# Editing a nanobody against a nuclear transport factor 2 family protein

The target was a nuclear transport factor 2 family protein from Flavobacteriales.

Target sequence: MKKYILFTIIAFVAFSCETKTVEVETGGGEIVMGQYAGEKLFFASDETVEIAKTMVNAYSNKDFDLVNQYSADTVYFKPPQGGEYIPIPIPANDFLAMLTDPYDSIVRNIRSIVPLKRKEGDNAGVYINFDETTYGKDGTVTKSNIIDRMWVRDGKVYRIEQWVAESN

Starting nanobody, numbered sequentially along its chain: DVQLQESGGGLVQAGGSLRLSCAASGSTSLLYIMGWWRQAPGKEREFVARILYGGDTYLADSVKGRFTISIDSAENTLALQMNRLKPEDTAVYYCFAWAGRKYWGQGTQVTVSS

Backbone model:
Amino acid sequence: MKKYILFTIIAFVAFSCETKTVEVETGGGEIVMGQYAGEKLFFASDETVEIAKTMVNAYSNKDFDLVNQYSADTVYFKPPQGGEYIPIPIPANDFLAMLTDPYDSIVRNIRSIVPLKRKEGDNAGVYINFDETTYGKDGTVTKSNIIDRMWVRDGKVYRIEQWVAESN
Amino acid sequence: DVQLQESGGGLVQAGGSLRLSCAASGSTSLLYIMGWWRQAPGKEREFVARILYGGDTYLADSVKGRFTISIDSAENTLALQMNRLKPEDTAVYYCFAWAGRKYWGQGTQVTVSS
């Protein structure tokens, strides 16, 4: 009564011979400098992608409540001119209004999102590349390409670094 | 902490020009937004202009085409070039900065006579 179980096991063993397994390294790259130098980078969760996408679009929609919802109690911002991280207390409505009030509309088109994490880390660094066109209340139109690195922990953005290439 | 010191205010006839300056000192590495607000006697303080350290500018409708805002980010010095001044521009002009929180200067008086 138990002979088919034995034959099934033997059949699986017989079919698995001659298979060469190739180890596939992660596609996330590596850390080169600092205390984690030499560690590989892994792709973080789809949730971190959606958080970064939500933050980028919420800003351009002037949806400050949604920006605040996905932000930690303070977001540390490094602007494109460089320098220190600037603490932005949440709710950030006054700060965001000072940035967005000049514009009738802000249009963002996302090019790519790359979520990276350390194997043992509790956070992810999400690189999001997008084009931005601003339509000023004064009639000025400005086009830029932007890369944000958004740092996410526990479903919240707590740090942003920004790079900007302005187009004429 | 950031300290803001205005200069360049004064008395000018209508149609004239003035250039206001604001020097920032202290913890200037956190500077990101700078700008100008003004307060006329008996009125609320009102927005004039702001600039981001990346160079992006915004001016109130009442001053567009007459005022120009600029910043020397290496010197942390803000300027407001005021041309074609009108009596309605008479006010105390305050420099402000946002560097993790809002900072205000002491103000400089601009008086435009008819």
């Amino acid at each position: 009564m138990k002979k088919y179980i034995l034959f099934t096991i033997i059949a699986f063993v017989a079919f698995s011979c001659e298979t060469k397994t190739v180890e596939v390294e992660t596609g996330g790259g590596e850390i080169v400098m600092g205390q984690y130098a030499g560690e590989k980078l892994f792709f973080a969760s789809d949730e971190t992608v959606e958080i970064a996408k939500t933050m980028v679009n919420a800003y351009s929609n002037k949806d400050f409540d949604l920006v605040n919802q996905y932000s930690a109690d303070t977001v540390y911002f490094k602007p494109p001119q460089g320098g220190e991280y600037i603490p932005i207390p949440i709710p950030a409505n006054d700060f965001l209004a000072m940035l967005t009030d000049p514009y009738d509309s802000i249009v963002r088109n996302i090019r790519s999102i790359v979520p990276l994490k350390r194997k043992e880390g509790d956070n992810a660094g999400v690189y999001i590349n997008f084009d931005e066109t601003t339509y000023g209340k004064d009639g000025t139109v400005t086009k830029s390409n932007i890369i944000d690195r958004m740092w996410v922990r526990d479903g919240k953005v707590y740090r942003i670094e920004q790079w900007v290439a302005e187009s004429n | 902490d950031v300290q803001l010191q205005e200069s360049g205010g004064g008395l000018v006839q209508a149609g004239g020009s003035l250039r206001l300056s604001c020097a920032a000192s202290g913890s200037t590495s956190l500077l990101y937004i700078m700008g100008w607000w003004r307060q006329a006697p008996g009125k609320e303080r009102e927005f004039v202009a702001r600039i981001l350290y990346g160079g992006d500018t915004y001016l109130a409708d009442s001053v567009k085409g007459r005022f120009t805002i600029s910043i020397d980010s290496a010197e942390n010095t803000l300027a407001l070039q005021m041309n074609r001044l009108k009596p309605e521009d008479t006010a105390v002009y305050y420099c402000f900065a946002w560097a993790g929180r809002k900072y205000w200067g002491q103000g400089t008086q601009v008086t435009v006579s008819s």

Every structure and binding effect described here was predicted by computation, and none was measured.

## R50M/G100Y

The first mutant, R50M/G100Y, was predicted to bind far worse than the starting design. In CDR2, the binder's R50 had hydrogen-bonded to the backbone of target M98, something a methionine side chain cannot do. In CDR3, G100 had grazed target I86, P87 and P89, and a tyrosine may have been too bulky there. The mutant had no reliable pose, and either edit could have been responsible.

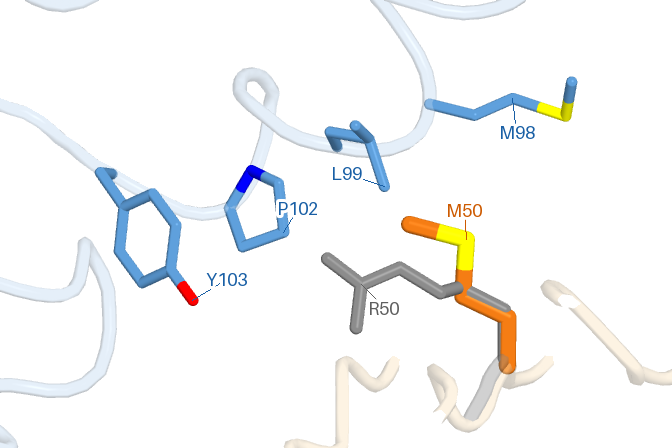
R50M on the earlier design's pose near target M98 and L99, with the old side chain gray, the new one orange and target residues blue. Dashes in these pictures mark polar contacts in a single prediction; some don't hold up in repeat predictions, and the text doesn't count them.

## Y32P/G100Y

Y32P/G100Y was also predicted to bind far worse, again without a trustworthy pose. The binder's Y32, in CDR1, had rested against target F77, P79, I86 and F95, a hydrophobic patch well suited to an aromatic ring. Proline removes that ring and constrains the backbone. But both mutants so far contained G100Y, so we could not blame the proline yet.

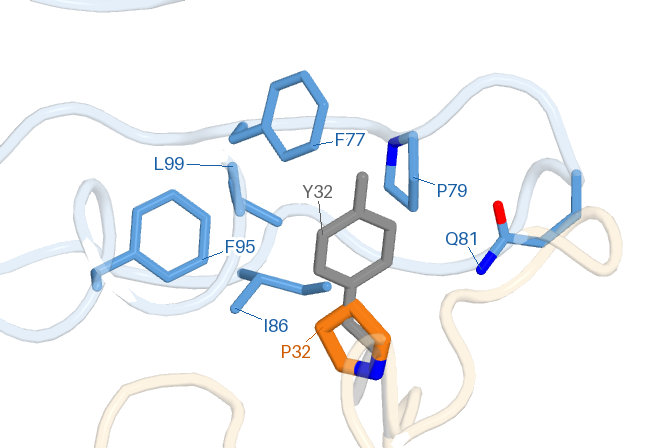
Y32P on the earlier design's pose, with target F77, P79, I86 and F95.

## L30F/Y32E

With L30F/Y32E, both in CDR1, predicted binding was far worse. The binder's L30 had only brushed the target from E84 to P87, and phenylalanine added bulk there. Glutamate replaced the Y32 ring with a charge, plausibly a poor match for its nonpolar neighbors. No dependable pose emerged to help separate the two effects.

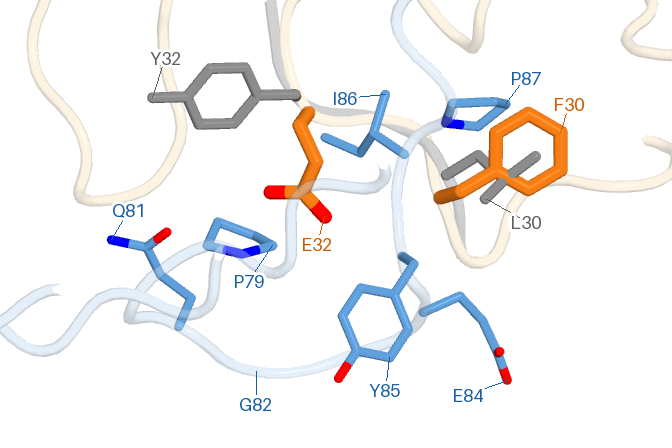
L30F/Y32E beside target P79, E84, Y85, I86 and P87.

## D56N/F96M

D56N/F96M was predicted to bind better, and it became the best design so far. In CDR2, D56 had hydrogen-bonded to target Y103, whereas the neutral asparagine made only slight contact. In CDR3, F96 had packed against target M98, which the more flexible methionine just grazed.

So both edited positions made less contact, which hardly explains a gain. Elsewhere, binder Y58 picked up target D101 and binder W98 picked up target P89, while binder Y53 left target Q81. Perhaps the interface settled a little differently. Both edits were carried forward.

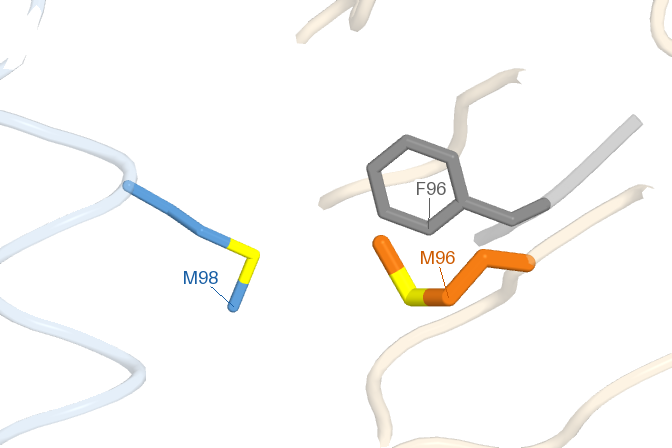
F96M beside target M98.

## N56D/W98F

The mutant N56D/W98F was predicted to bind worse than the new best design. Binder position 56 touched target Y103 only lightly with either side chain. In CDR3, W98 had covered target I88, P89, F95 and M98, and the smaller phenylalanine kept all but P89. The framework residue K64 also lost target D138. Reduced hydrophobic coverage was a reasonable suspect, though two things had changed at once.

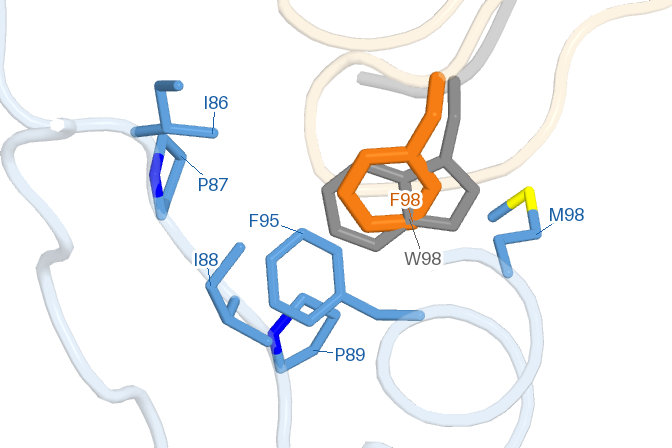
W98F among target I88, P89, F95 and M98.

## Y32K/G100E

For Y32K/G100E, the prediction was far worse binding, with no credible pose. Lysine put a positive charge where the binder's Y32 had met the hydrophobic patch. Glutamate put a negative one where G100 had skimmed target P87 and P89. Neither surface offered an obvious partner for a charge, so either edit, or both, might have hurt.

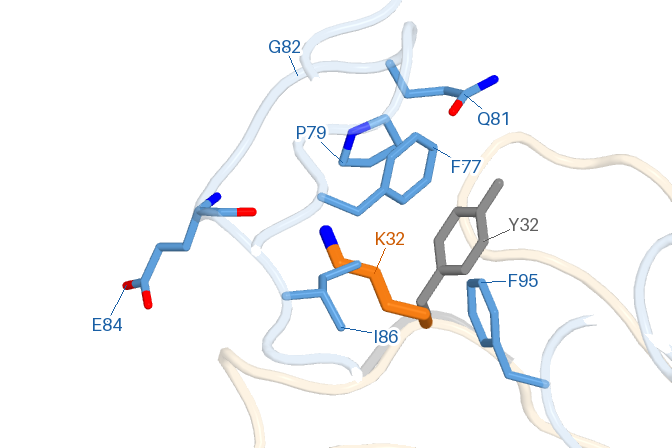
Y32K on the earlier design's pose, facing target F77, P79, I86 and F95.

## W98F

On its own, W98F was predicted to bind worse. Again phenylalanine held target I88, F95 and M98 but fell short of P89. A new salt bridge from binder K102 to target D94 did not make up the difference. This stretch of the target appeared to favor tryptophan's broader ring system.

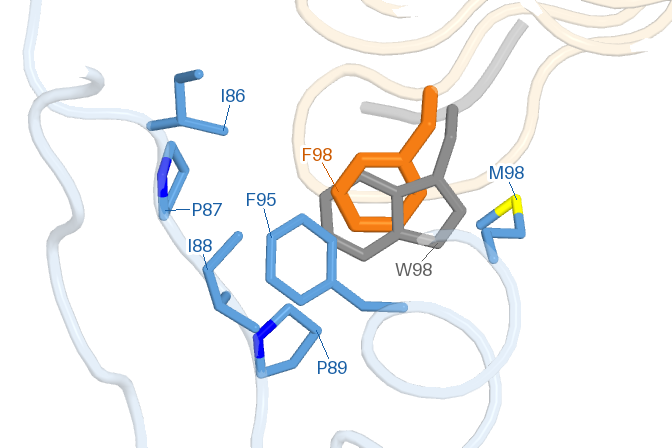
W98F with target I88, P89, F95 and M98.

## R50K/Y58H

Two CDR2 edits, R50K/Y58H, gave a mutant predicted to bind far worse. Lysine kept the charge of R50 but lacked the reach and flat guanidinium group with which arginine had met the backbone of target M98. Histidine offered a smaller, more polar ring where Y58 had lain against target D101 and P102. With the pose uncertain, we could not say which mattered more.

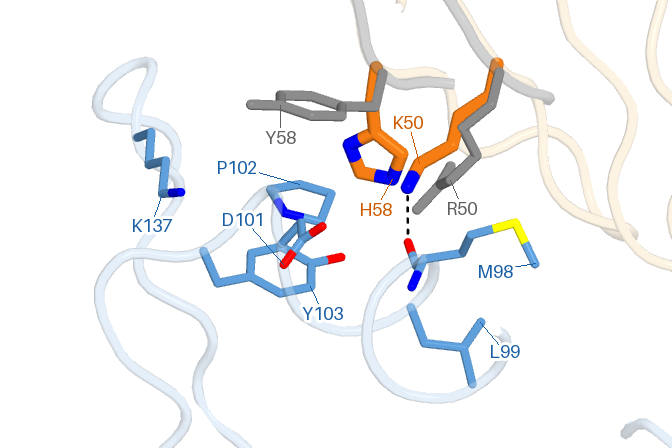
R50K/Y58H near target M98, D101, P102 and Y103.

## N56D

Restoring the aspartate alone, N56D, was predicted to make binding worse. Either side chain only grazed target Y103, so the original hydrogen bond did not return, and binder W98 lost target P89. Asparagine was therefore preferred in this background, possibly because a charge without a partner is costly near an interface.

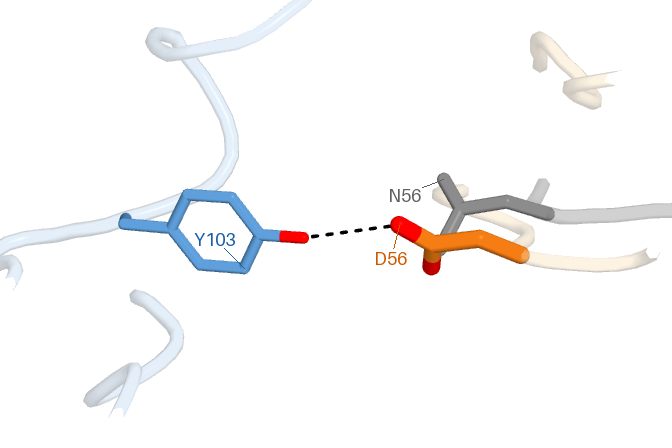
N56D beside target Y103.

## Y53R/N56D

Y53R/N56D was predicted to bind better. In CDR2, Y53 had been making no lasting contact with the target. Arginine lay along target P79 and Q81 and hydrogen-bonded to the backbone of G82, while binder D56 regained its hydrogen bond to target Y103.

Remember that N56D alone had been unfavorable in the same background, so we could credit the gain to adding Y53R. A long side chain tipped with hydrogen-bond donors seemed to suit this target loop. Both edits were kept in the best design so far.

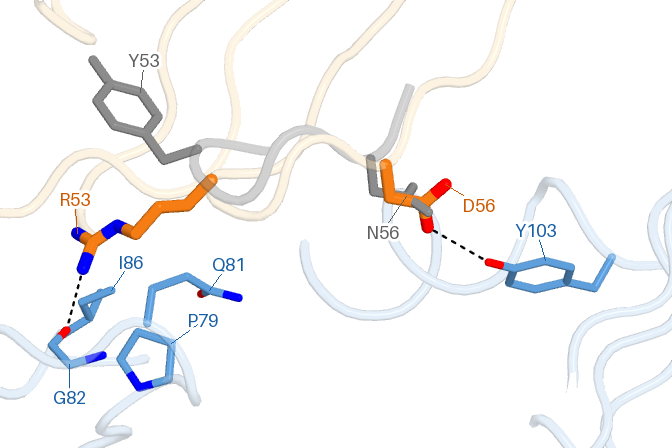
Y53R/N56D with target P79, Q81, G82 and Y103.

## R50Q/Y58P

Against that design, R50Q/Y58P was predicted to bind far worse. Glutamine preserved the hydrogen bond to the backbone of target M98. Proline touched target P102 and Y103, where tyrosine had covered D101 and P102. Binder I33 even gained target L99, and binder F47 gained P102.

These contacts did not account for so large a drop. Losing the arginine's charge, losing the ring or straining the backbone with proline all remained possible causes.

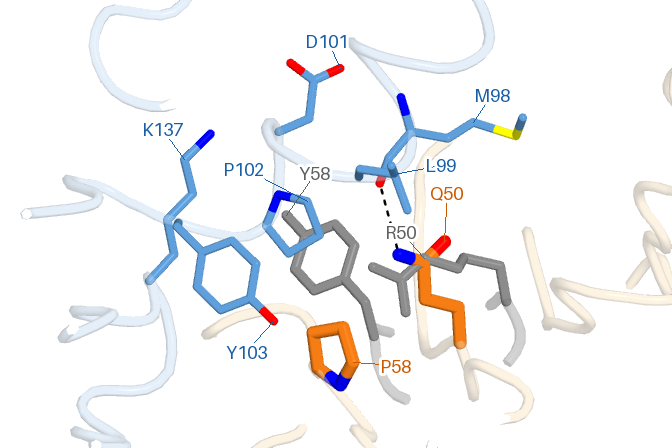
R50Q/Y58P near target M98, D101, P102 and Y103.

## I33F/W98Y

Predicted binding was worse for I33F/W98Y. In CDR1, I33 had packed against target F95 and M98, but phenylalanine kept only M98. Tyrosine at binder position 98 kept only target F95, giving up I88, P89 and M98.

Around them, binder Y32 reached target L99, binder W37 reached target M98, and binder K102 traded target M98 for a salt bridge with D94. The result fitted a preference for tryptophan, although I33F may have contributed.

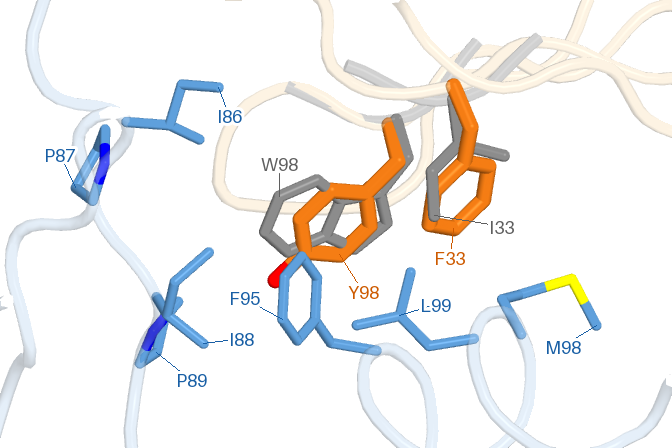
I33F/W98Y among target I88, P89, F95 and M98.

## Y32E

The single edit Y32E was predicted to bind far worse, and the mutant had no reliable pose. Here the comparison was clean: replacing the binder's tyrosine with glutamate was enough. The likely reason was that target F77, P79, I86 and F95 lost their aromatic partner and could not compensate a buried charge.

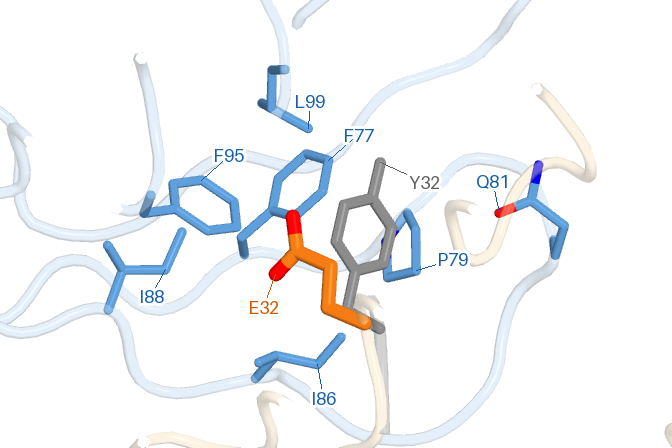
Y32E on the earlier design's pose, with target F77, P79, I86 and F95.

## L31I

L31I, in CDR1, was predicted to bind better and became the best design so far. Neither leucine nor isoleucine made sustained contact with the target, but the neighboring Y32 added target L99 to its patch. Isoleucine branches closer to the backbone and may have adjusted the loop to seat that ring better, though this was only an inference.

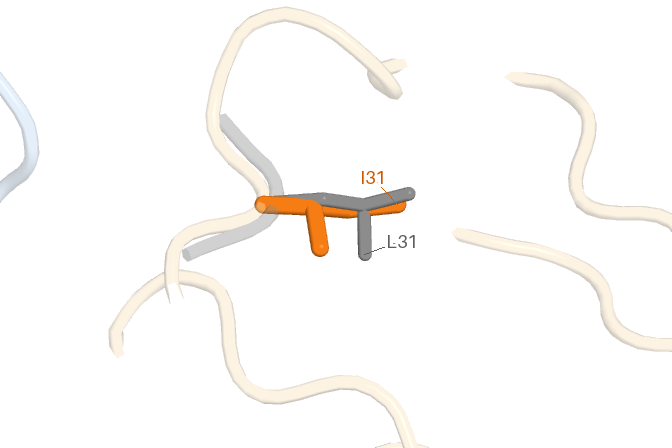
L31I, with no target residue close enough to be drawn.

## Y32I

With Y32I, the nanobody was predicted to bind worse. Isoleucine retained target I86 and F95 but lost F77, P79 and L99, while binder L30 gained target I86. The drop was milder than with glutamate, suggesting that a nonpolar side chain was tolerable here but that spanning the patch took a large ring.

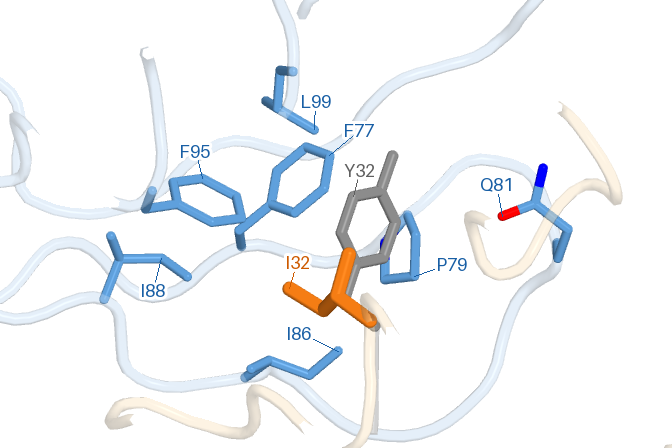
Y32I among target F77, P79, I86, F95 and L99.

## What this target wants from a binder

The best design overall carried L31I, Y53R and F96M, with position 56 back at aspartate. It had a confidently modelled interface and was predicted to bind far better than the starting nanobody.

Its sequence was: DVQLQESGGGLVQAGGSLRLSCAASGSTSLIYIMGWWRQAPGKEREFVARILRGGDTYLADSVKGRFTISIDSAENTLALQMNRLKPEDTAVYYCMAWAGRKYWGQGTQVTVSS

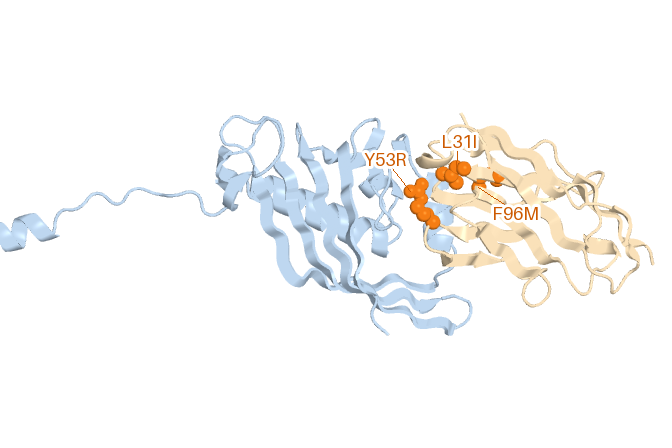
The whole final complex, with the target pale blue, the binder pale orange and side chains that differ from the start as orange spheres.

The predictions favored large aromatic side chains on the target's hydrophobic surface: binder Y32 against F77, P79, I86, F95 and L99, and binder W98 against I88, F95 and M98. Binder I33 and L52 added aliphatic packing alongside.

Around that core, they favored hydrogen bonds from binder R53 to the backbone of target G82 and, with R53 present, from binder D56 to target Y103. Isoleucine at binder position 31 seemed to help indirectly, while F96M was never tested alone.

The predictions argued against a charge at binder position 32 and against smaller side chains at 32 or 98. They also suggested keeping binder R50 on the backbone of target M98, binder Y58 on target D101 and P102, and the small G100. Every mutant that changed one of these was predicted to bind far worse, though each carried a second edit.